The target is an ASCH domain-containing protein from Hyphomicrobiales, or possibly a single domain of it. Its binding site is built mostly from loops, with neighboring strands contributing, and mixes hydrophobic side chains with polar and charged ones. All structures and binding effects described here were predicted by computer, not measured in a lab.

Target sequence: MKFILPEDLPQLALSVRQPWVHCIFHLGKPVENRTWNTRIRGTVCIHASKGMTQDEYEDCRSLSYQIGQKDDATRELLRQHPVPALRSIPRGFIIGTVDIVDVVRRSNDPWFFGPYGFVLENPRLLENPIPCNGALGFFDWRQKRSMGVSR

The starting design, an 84-residue minibinder: MTKKEIFREKLRSFKQGLKKKGVSYDEFMDMVENDEDVDPIMEGFSEQALDFVGETLDIMAFLSGEAQKEFIKLMKEAIEEVAQ

Modelled complex:
């Protein structure tokens, strides 16, 4: 896993719900599904959203196992990085960065559901996640930092 | 169609989408502010409604502080002016 330094973080972040963040950084999920399009490209922070339902958690975990049944690389990643327990998975933080390189309406990737897929490359983790509130769309995460983060 | 007419159609489609889900603009924006998942609300939106969301979110990404608040207020006023 590659790491990024806090001083190298870009301005814009995208909120992603857990455990889908775990899938992006640890399970090779190369696409983020959205109901809306964007023209934003390049490196963005990934913010692990505070919201998560038990059904969503179970659906994501189940899907990761289904993919691992058909793909040996994903199965090995799941062995090394199992989806964390619901109550221990980090939420409400800037976790790291990805590069958005394209937006697609169609894909054969098993992580793609659409209607839009933001194609992700080069995931890089922060060693120390930064507390942060989320927003819809892309947002300036420094304006959304939460308690415990220096100004 | 003019740019104004295109914008109004996308805005009307967005308003209709919210109405179909029984969600007001204020409720929708409160969900956004509280980091709640709005994707279930946007499920079934027309392409014009989804275009509206994406285009406005891209604009908001480059606004900050009072400019964002003013933009959100203007969108609320525009939604209230559109019939339906």

The binder's third helix made most of the initial contacts, helped by the loop before it. Each variant was built on the best design so far, called the reference, and compared with it. All changes were made to the binder.

## Variant 1: Met42→Gln and Gly54→Val

Met42, in the loop, rested against target Thr35, while Gly54 in helix 3 grazed target Trp36 and Asn37. The predicted effect on binding was strongly unfavorable. No reliable bound arrangement emerged, possibly because valine needed room that glycine had not.

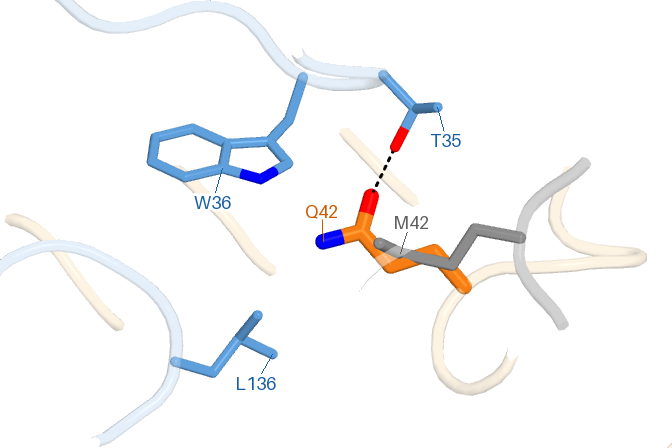
Met42→Gln near target Thr35, Trp36 and Leu136, with the old side chain gray, the new one orange and target residues blue. Here and below, any dashes link polar atoms that lie close in one sampled model; the description keeps to bonds found in a majority of the models.

## Variant 2: Val38→Thr and Val53→Ile

Loop residue Val38 brushed target Leu136, and Val53 in helix 3 leaned on target Trp36. In silico, the pair looked like a wash. Both replacements kept those contacts, as might be expected of similarly branched side chains.

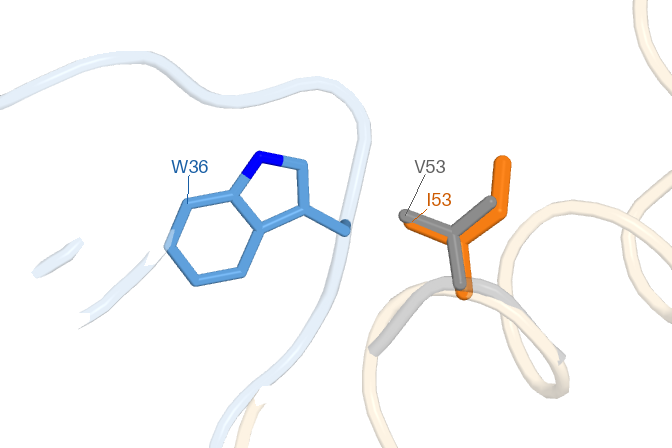
Val53→Ile beside target Trp36.

## Variant 3: Asp58→Asn and Phe62→Val

In helix 3, Asp58 hydrogen-bonded to target Thr38 and the Arg39 backbone and lay against Ile40, while Phe62 met target Leu12. With both changed, predicted binding was much worse, and the binder had no clear placement. Losing aspartate's charge may have weakened its hydrogen bonds, or valine may have fallen short of target Leu12.

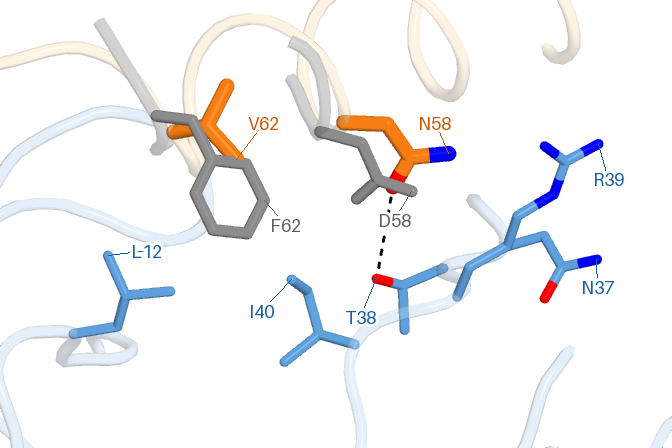
Asp58→Asn and Phe62→Val with target Leu12, Thr38, Arg39 and Ile40.

## Variant 4: Asp39→Thr and Leu57→Lys

Asp39, in the loop, touched target Thr35, and Leu57 in helix 3 nestled among target Trp36, Leu136 and Gly137. These changes severely impaired modelled binding. No convincing complex formed, perhaps because a long, charged lysine suited that nonpolar patch poorly.

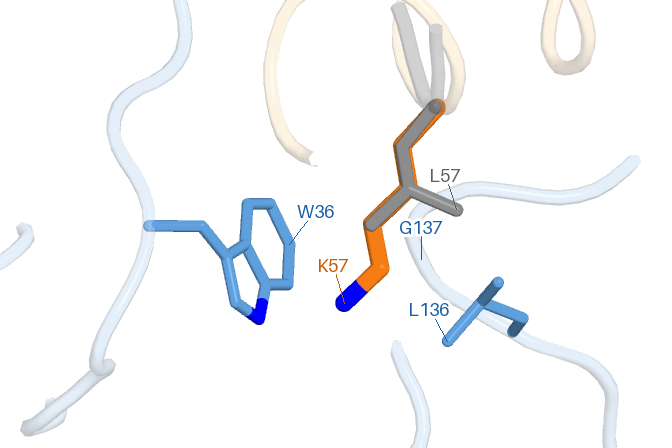
Leu57→Lys among target Trp36, Leu136 and Gly137.

## Variant 5: Asp35→Leu and Asp39→His

In the loop, Asp35 hydrogen-bonded to target Ser49 and the Lys50 backbone, while Asp39 sat against target Thr35. Predicted binding was preserved. His39 kept its predecessor's contact, whereas Leu35 only skimmed target Ala135 and Leu136, suggesting that the lost hydrogen bonds were dispensable.

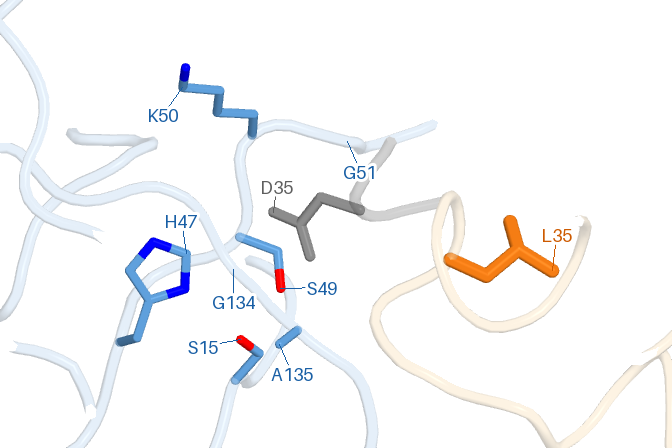
Asp35→Leu near target Ser49, Lys50 and Ala135.

## Variant 6: Leu57→Met and Gly65→Tyr

Leu57 lay against target Trp36, Leu136 and Gly137, and Gly65 in helix 4 just reached target Gln143. This variant was predicted to bind more weakly than the reference. Its placement was uncertain, and either methionine's length or tyrosine's bulk could have interfered.

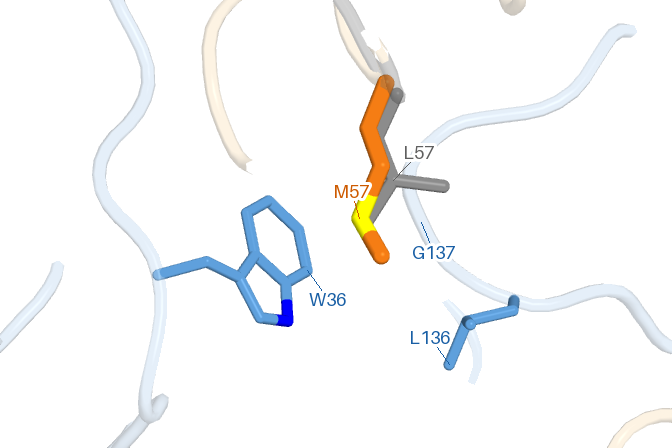
Leu57→Met with target Trp36, Leu136 and Gly137.

## Variant 7: Phe28→Tyr and Leu57→Asn

Phe28 in helix 2 had no lasting target contact, while Leu57 occupied the patch beside target Trp36. The computed effect was essentially nil. Tyr28 grazed target Leu136, and Asn57 kept leucine's partners. Asparagine is polar but close to leucine in shape, so fit may matter more here than hydrophobicity.

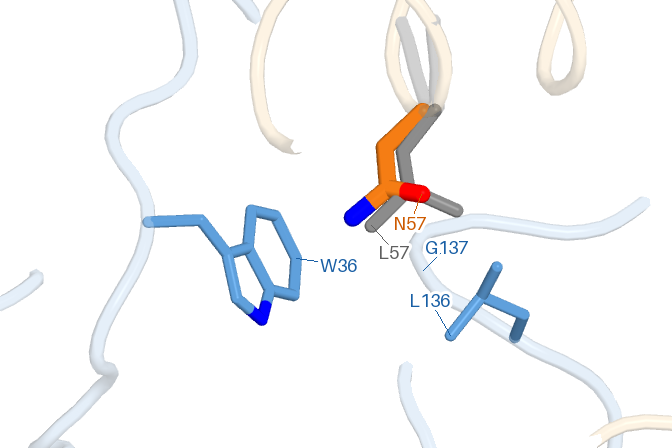
Leu57→Asn against target Trp36, Leu136 and Gly137.

## Variant 8: Val53→His and Ala61→Ile

Along helix 3, Val53 contacted target Trp36, and Ala61 tucked against target Leu12 and Phe138. The prediction showed a major downgrade, with no dependable docking. Both replacements were larger and may have crowded the helix off the surface.

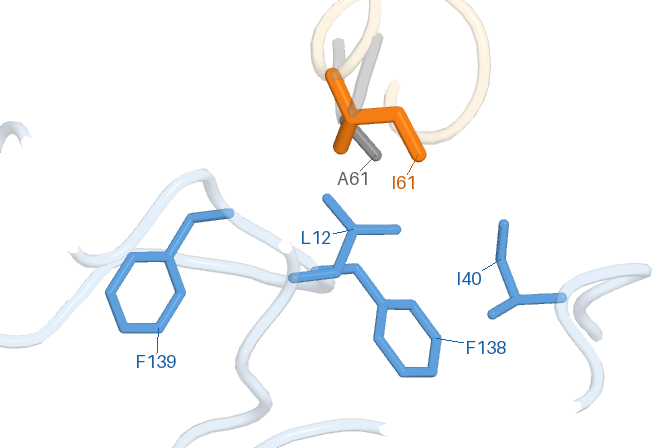
Ala61→Ile near target Leu12, Ile40 and Phe138.

## Variant 9: Glu47→Asp and Gly54→Met

Glu47 in helix 3 formed a salt bridge with target Arg105, and Gly54 lightly touched target Trp36 and Asn37. With these changes, the binder was expected to bind far less well. It found no settled position. Enlarging Gly54 was again a suspect, though the shorter aspartate might also have strained the salt bridge.

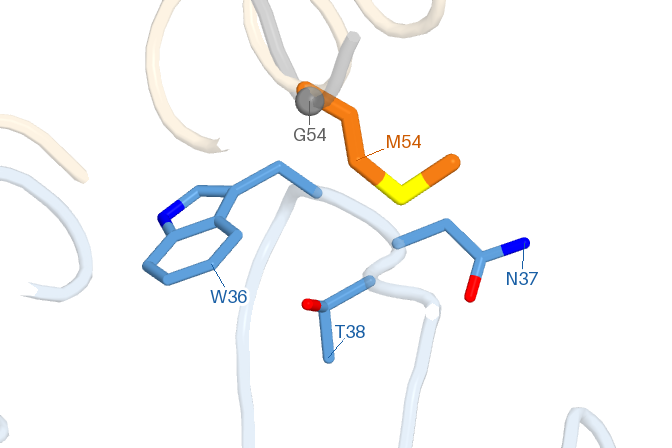
Gly54→Met, laid onto the reference's pose, with target Trp36, Asn37 and Thr38.

## Variant 10: Asp35→Thr and Phe62→Tyr

Asp35 hydrogen-bonded to target Ser49 and Lys50, and Phe62 rested on target Leu12. The changes had no appreciable effect on modelled binding. Thr35 merely brushed target Ala135 and Leu136, while binder Glu36 gained a hydrogen bond to the target's Gly134 backbone. Tyr62 still met target Leu12, so either aromatic ring seemed to serve.

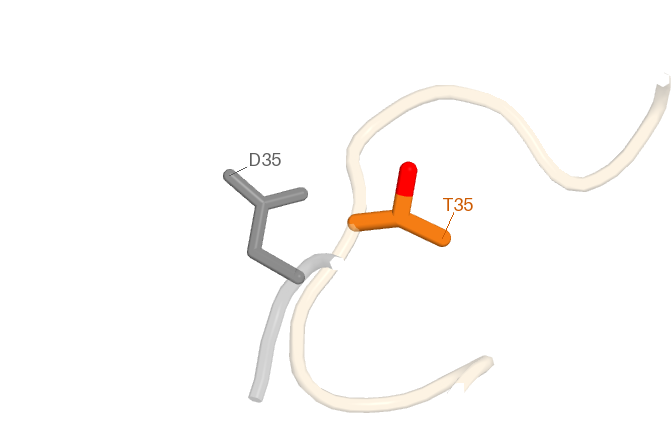
Asp35→Thr, with the old binder laid onto the new pose and no target residue close enough to draw.

## Variant 11: Asp37→Asn and Met42→Glu

In the loop, Asp37 sat near the similarly negative target Glu56, and Met42 touched target Thr35. Predicted binding was greatly improved, and this variant replaced the starting design as the reference.

The binder shifted, bringing its Asn37 against target Trp20, its Glu42 against target Pro115, and its Met29 and Glu33, in helix 2, against target Leu136. Relief of charge repulsion may have helped, although binder Glu36 now approached target Glu56 instead. The added packing was another plausible cause, and neither change could be credited alone.

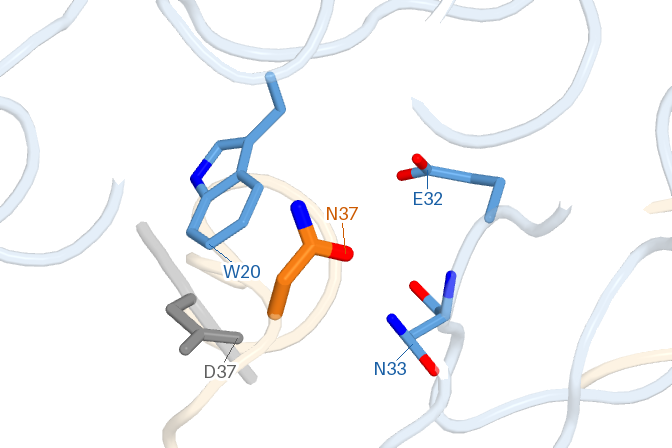
Asp37→Asn near target Trp20, Glu32 and Asn33, with the old binder laid onto the new pose.

## Variant 12: Val53→Ile and Gly65→Glu

Val53 still leaned on target Trp36, while Gly65 now made no consistent contact. This variant was predicted to bind much more weakly than the new reference. Yet Ile53 stayed on target Trp36, Glu65 formed a salt bridge with target Lys144, and binder Asp51 gained a hydrogen bond to target Asn37. Even binder Glu36's close approach to target Glu56 disappeared. The contacts did not explain the result.

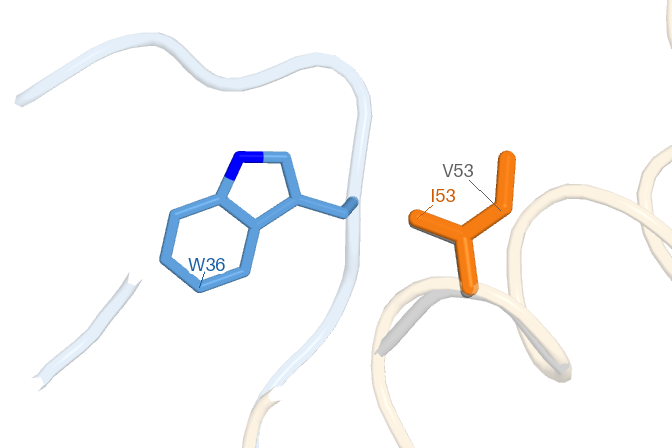
Val53→Ile next to target Trp36.

## Variant 13: Gly54→Asn and Ala61→Tyr

Gly54 skimmed target Trp36 and Asn37, and Ala61 fitted against target Leu12 and Phe138. The computed effect was heavily unfavorable, leaving no trustworthy complex. As before, lack of room at these small residues seemed likely.

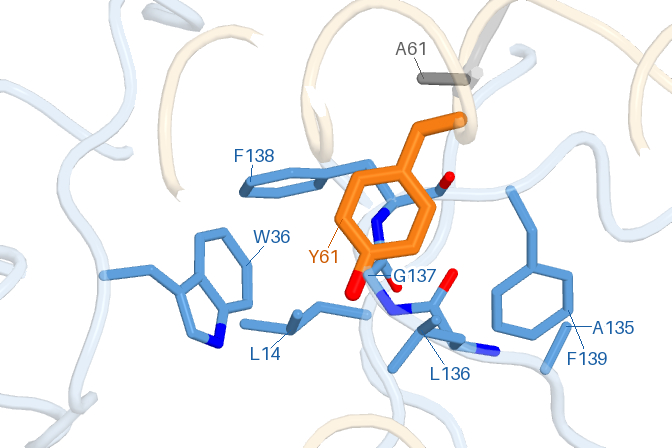
Ala61→Tyr, laid onto the reference's pose, near target Trp36, Leu136 and Phe138.

## Variant 14: Asp51→Asn and Leu57→His

Asp51 in helix 3 made glancing contact with target Asn37 and Tyr116, while Leu57 pressed on target Trp36 and Leu136. In silico, this was a steep downgrade, and the binder could not be placed reliably. Histidine's ring may have fitted poorly, or Asp51's charge may have mattered.

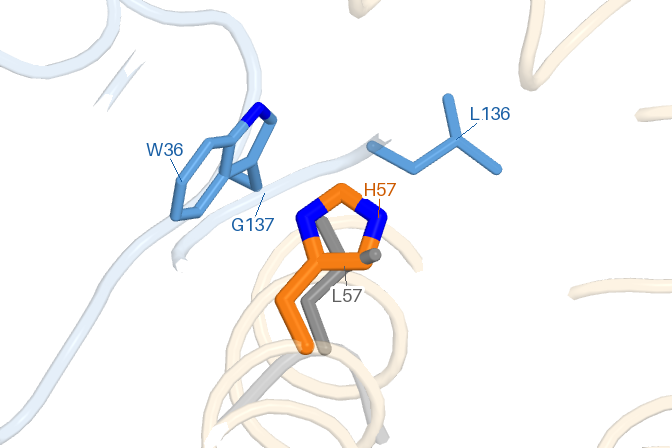
Leu57→His among target Trp36, Leu136 and Gly137.

## Variant 15: Val38→Leu and Glu47→Trp

Val38 had no persistent target contact, and Glu47 lay along target Arg105 in a salt bridge. With both replaced, the binder was predicted to bind far better and became the reference.

Trp47 spread across target Arg105, Pro115 and Tyr116, while Leu38 only grazed target Thr35. Binder Pro40 took over from Ile41 against target Thr35, binder Asp51 gained a hydrogen bond to target Asn37, and binder Glu42 left target Pro115. The broad indole ring plausibly offered more than an exposed salt bridge had, though it was never tested alone.

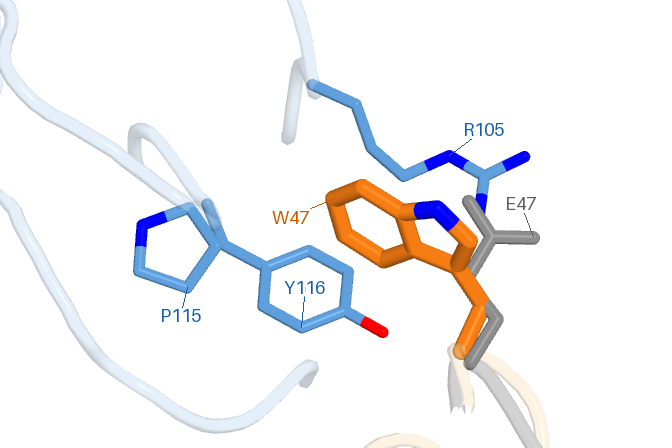
Glu47→Trp with target Arg105, Pro115 and Tyr116.

## Variant 16: Asp58→Ile and Phe62→Val

Asp58 retained its hydrogen bonds to target Thr38 and the Arg39 backbone, and Phe62 its contact with target Leu12. Changing them sharply impaired predicted binding, leaving no clear docked structure. Isoleucine's side chain cannot make those bonds, but Val62, shared with variant 3, could also have been responsible.

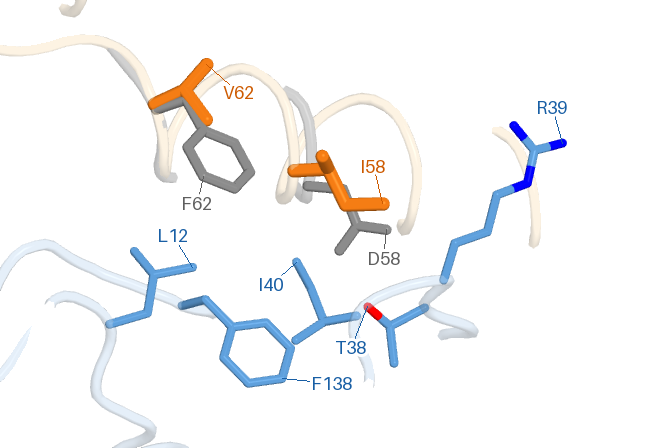
Asp58→Ile and Phe62→Val near target Leu12, Thr38, Arg39 and Ile40.

## Variant 17: Asp51→Val and Asp58→Glu

Asp51 now hydrogen-bonded to target Asn37 and Tyr116, and Asp58 to target Thr38 and Arg39. The variant was expected to bind far more weakly than the reference, and its position was unresolved. Valine removed a hydrogen-bonding group, while glutamate kept the charge but may have been too long.

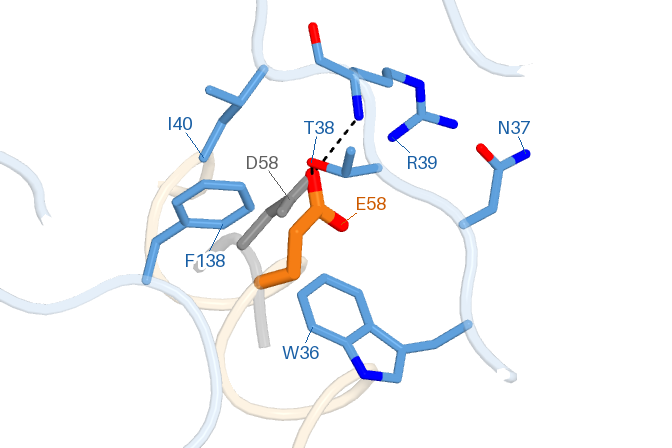
Asp58→Glu beside target Thr38, Arg39 and Ile40.

## The final design

The best design was variant 15, carrying Asp37→Asn, Val38→Leu, Met42→Glu and Glu47→Trp. Its interface was modelled with confidence, and its predicted binding was far better than the starting design's.

Final sequence: MTKKEIFREKLRSFKQGLKKKGVSYDEFMDMVENDENLDPIEEGFSWQALDFVGETLDIMAFLSGEAQKEFIKLMKEAIEEVAQ

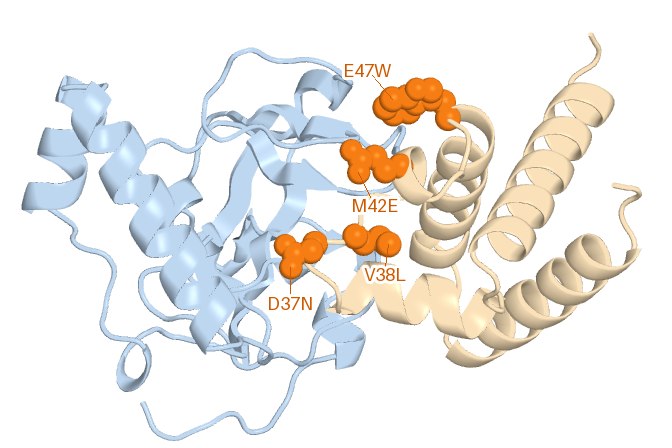
The final complex, with the target pale blue, the binder pale orange and side chains that differ from the start as orange spheres.

## What this target wants

The predictions favored an interface carried by binder helix 3, though paired changes make each position's preference an inference. The best design put a broad aromatic at 47 against target Arg105, Pro115 and Tyr116, with binder Leu50 also on Tyr116. Its aspartates at 51 and 58 hydrogen-bonded to the target loop from Asn37 to Arg39. Valine at 53 and a leucine-shaped residue at 57 suited target Trp36, and an aromatic at 62 suited target Leu12. Binder Met29, Glu33 and Pro40 added packing around this core.

The binder's loop tolerated several replacements, and the favored version combined neutral Asn37 with Leu38 and Glu42. The predictions argued against enlarging binder Gly54 or Ala61, replacing Asp51 or Asp58, shrinking Phe62, or putting a longer or bulkier side chain at 57.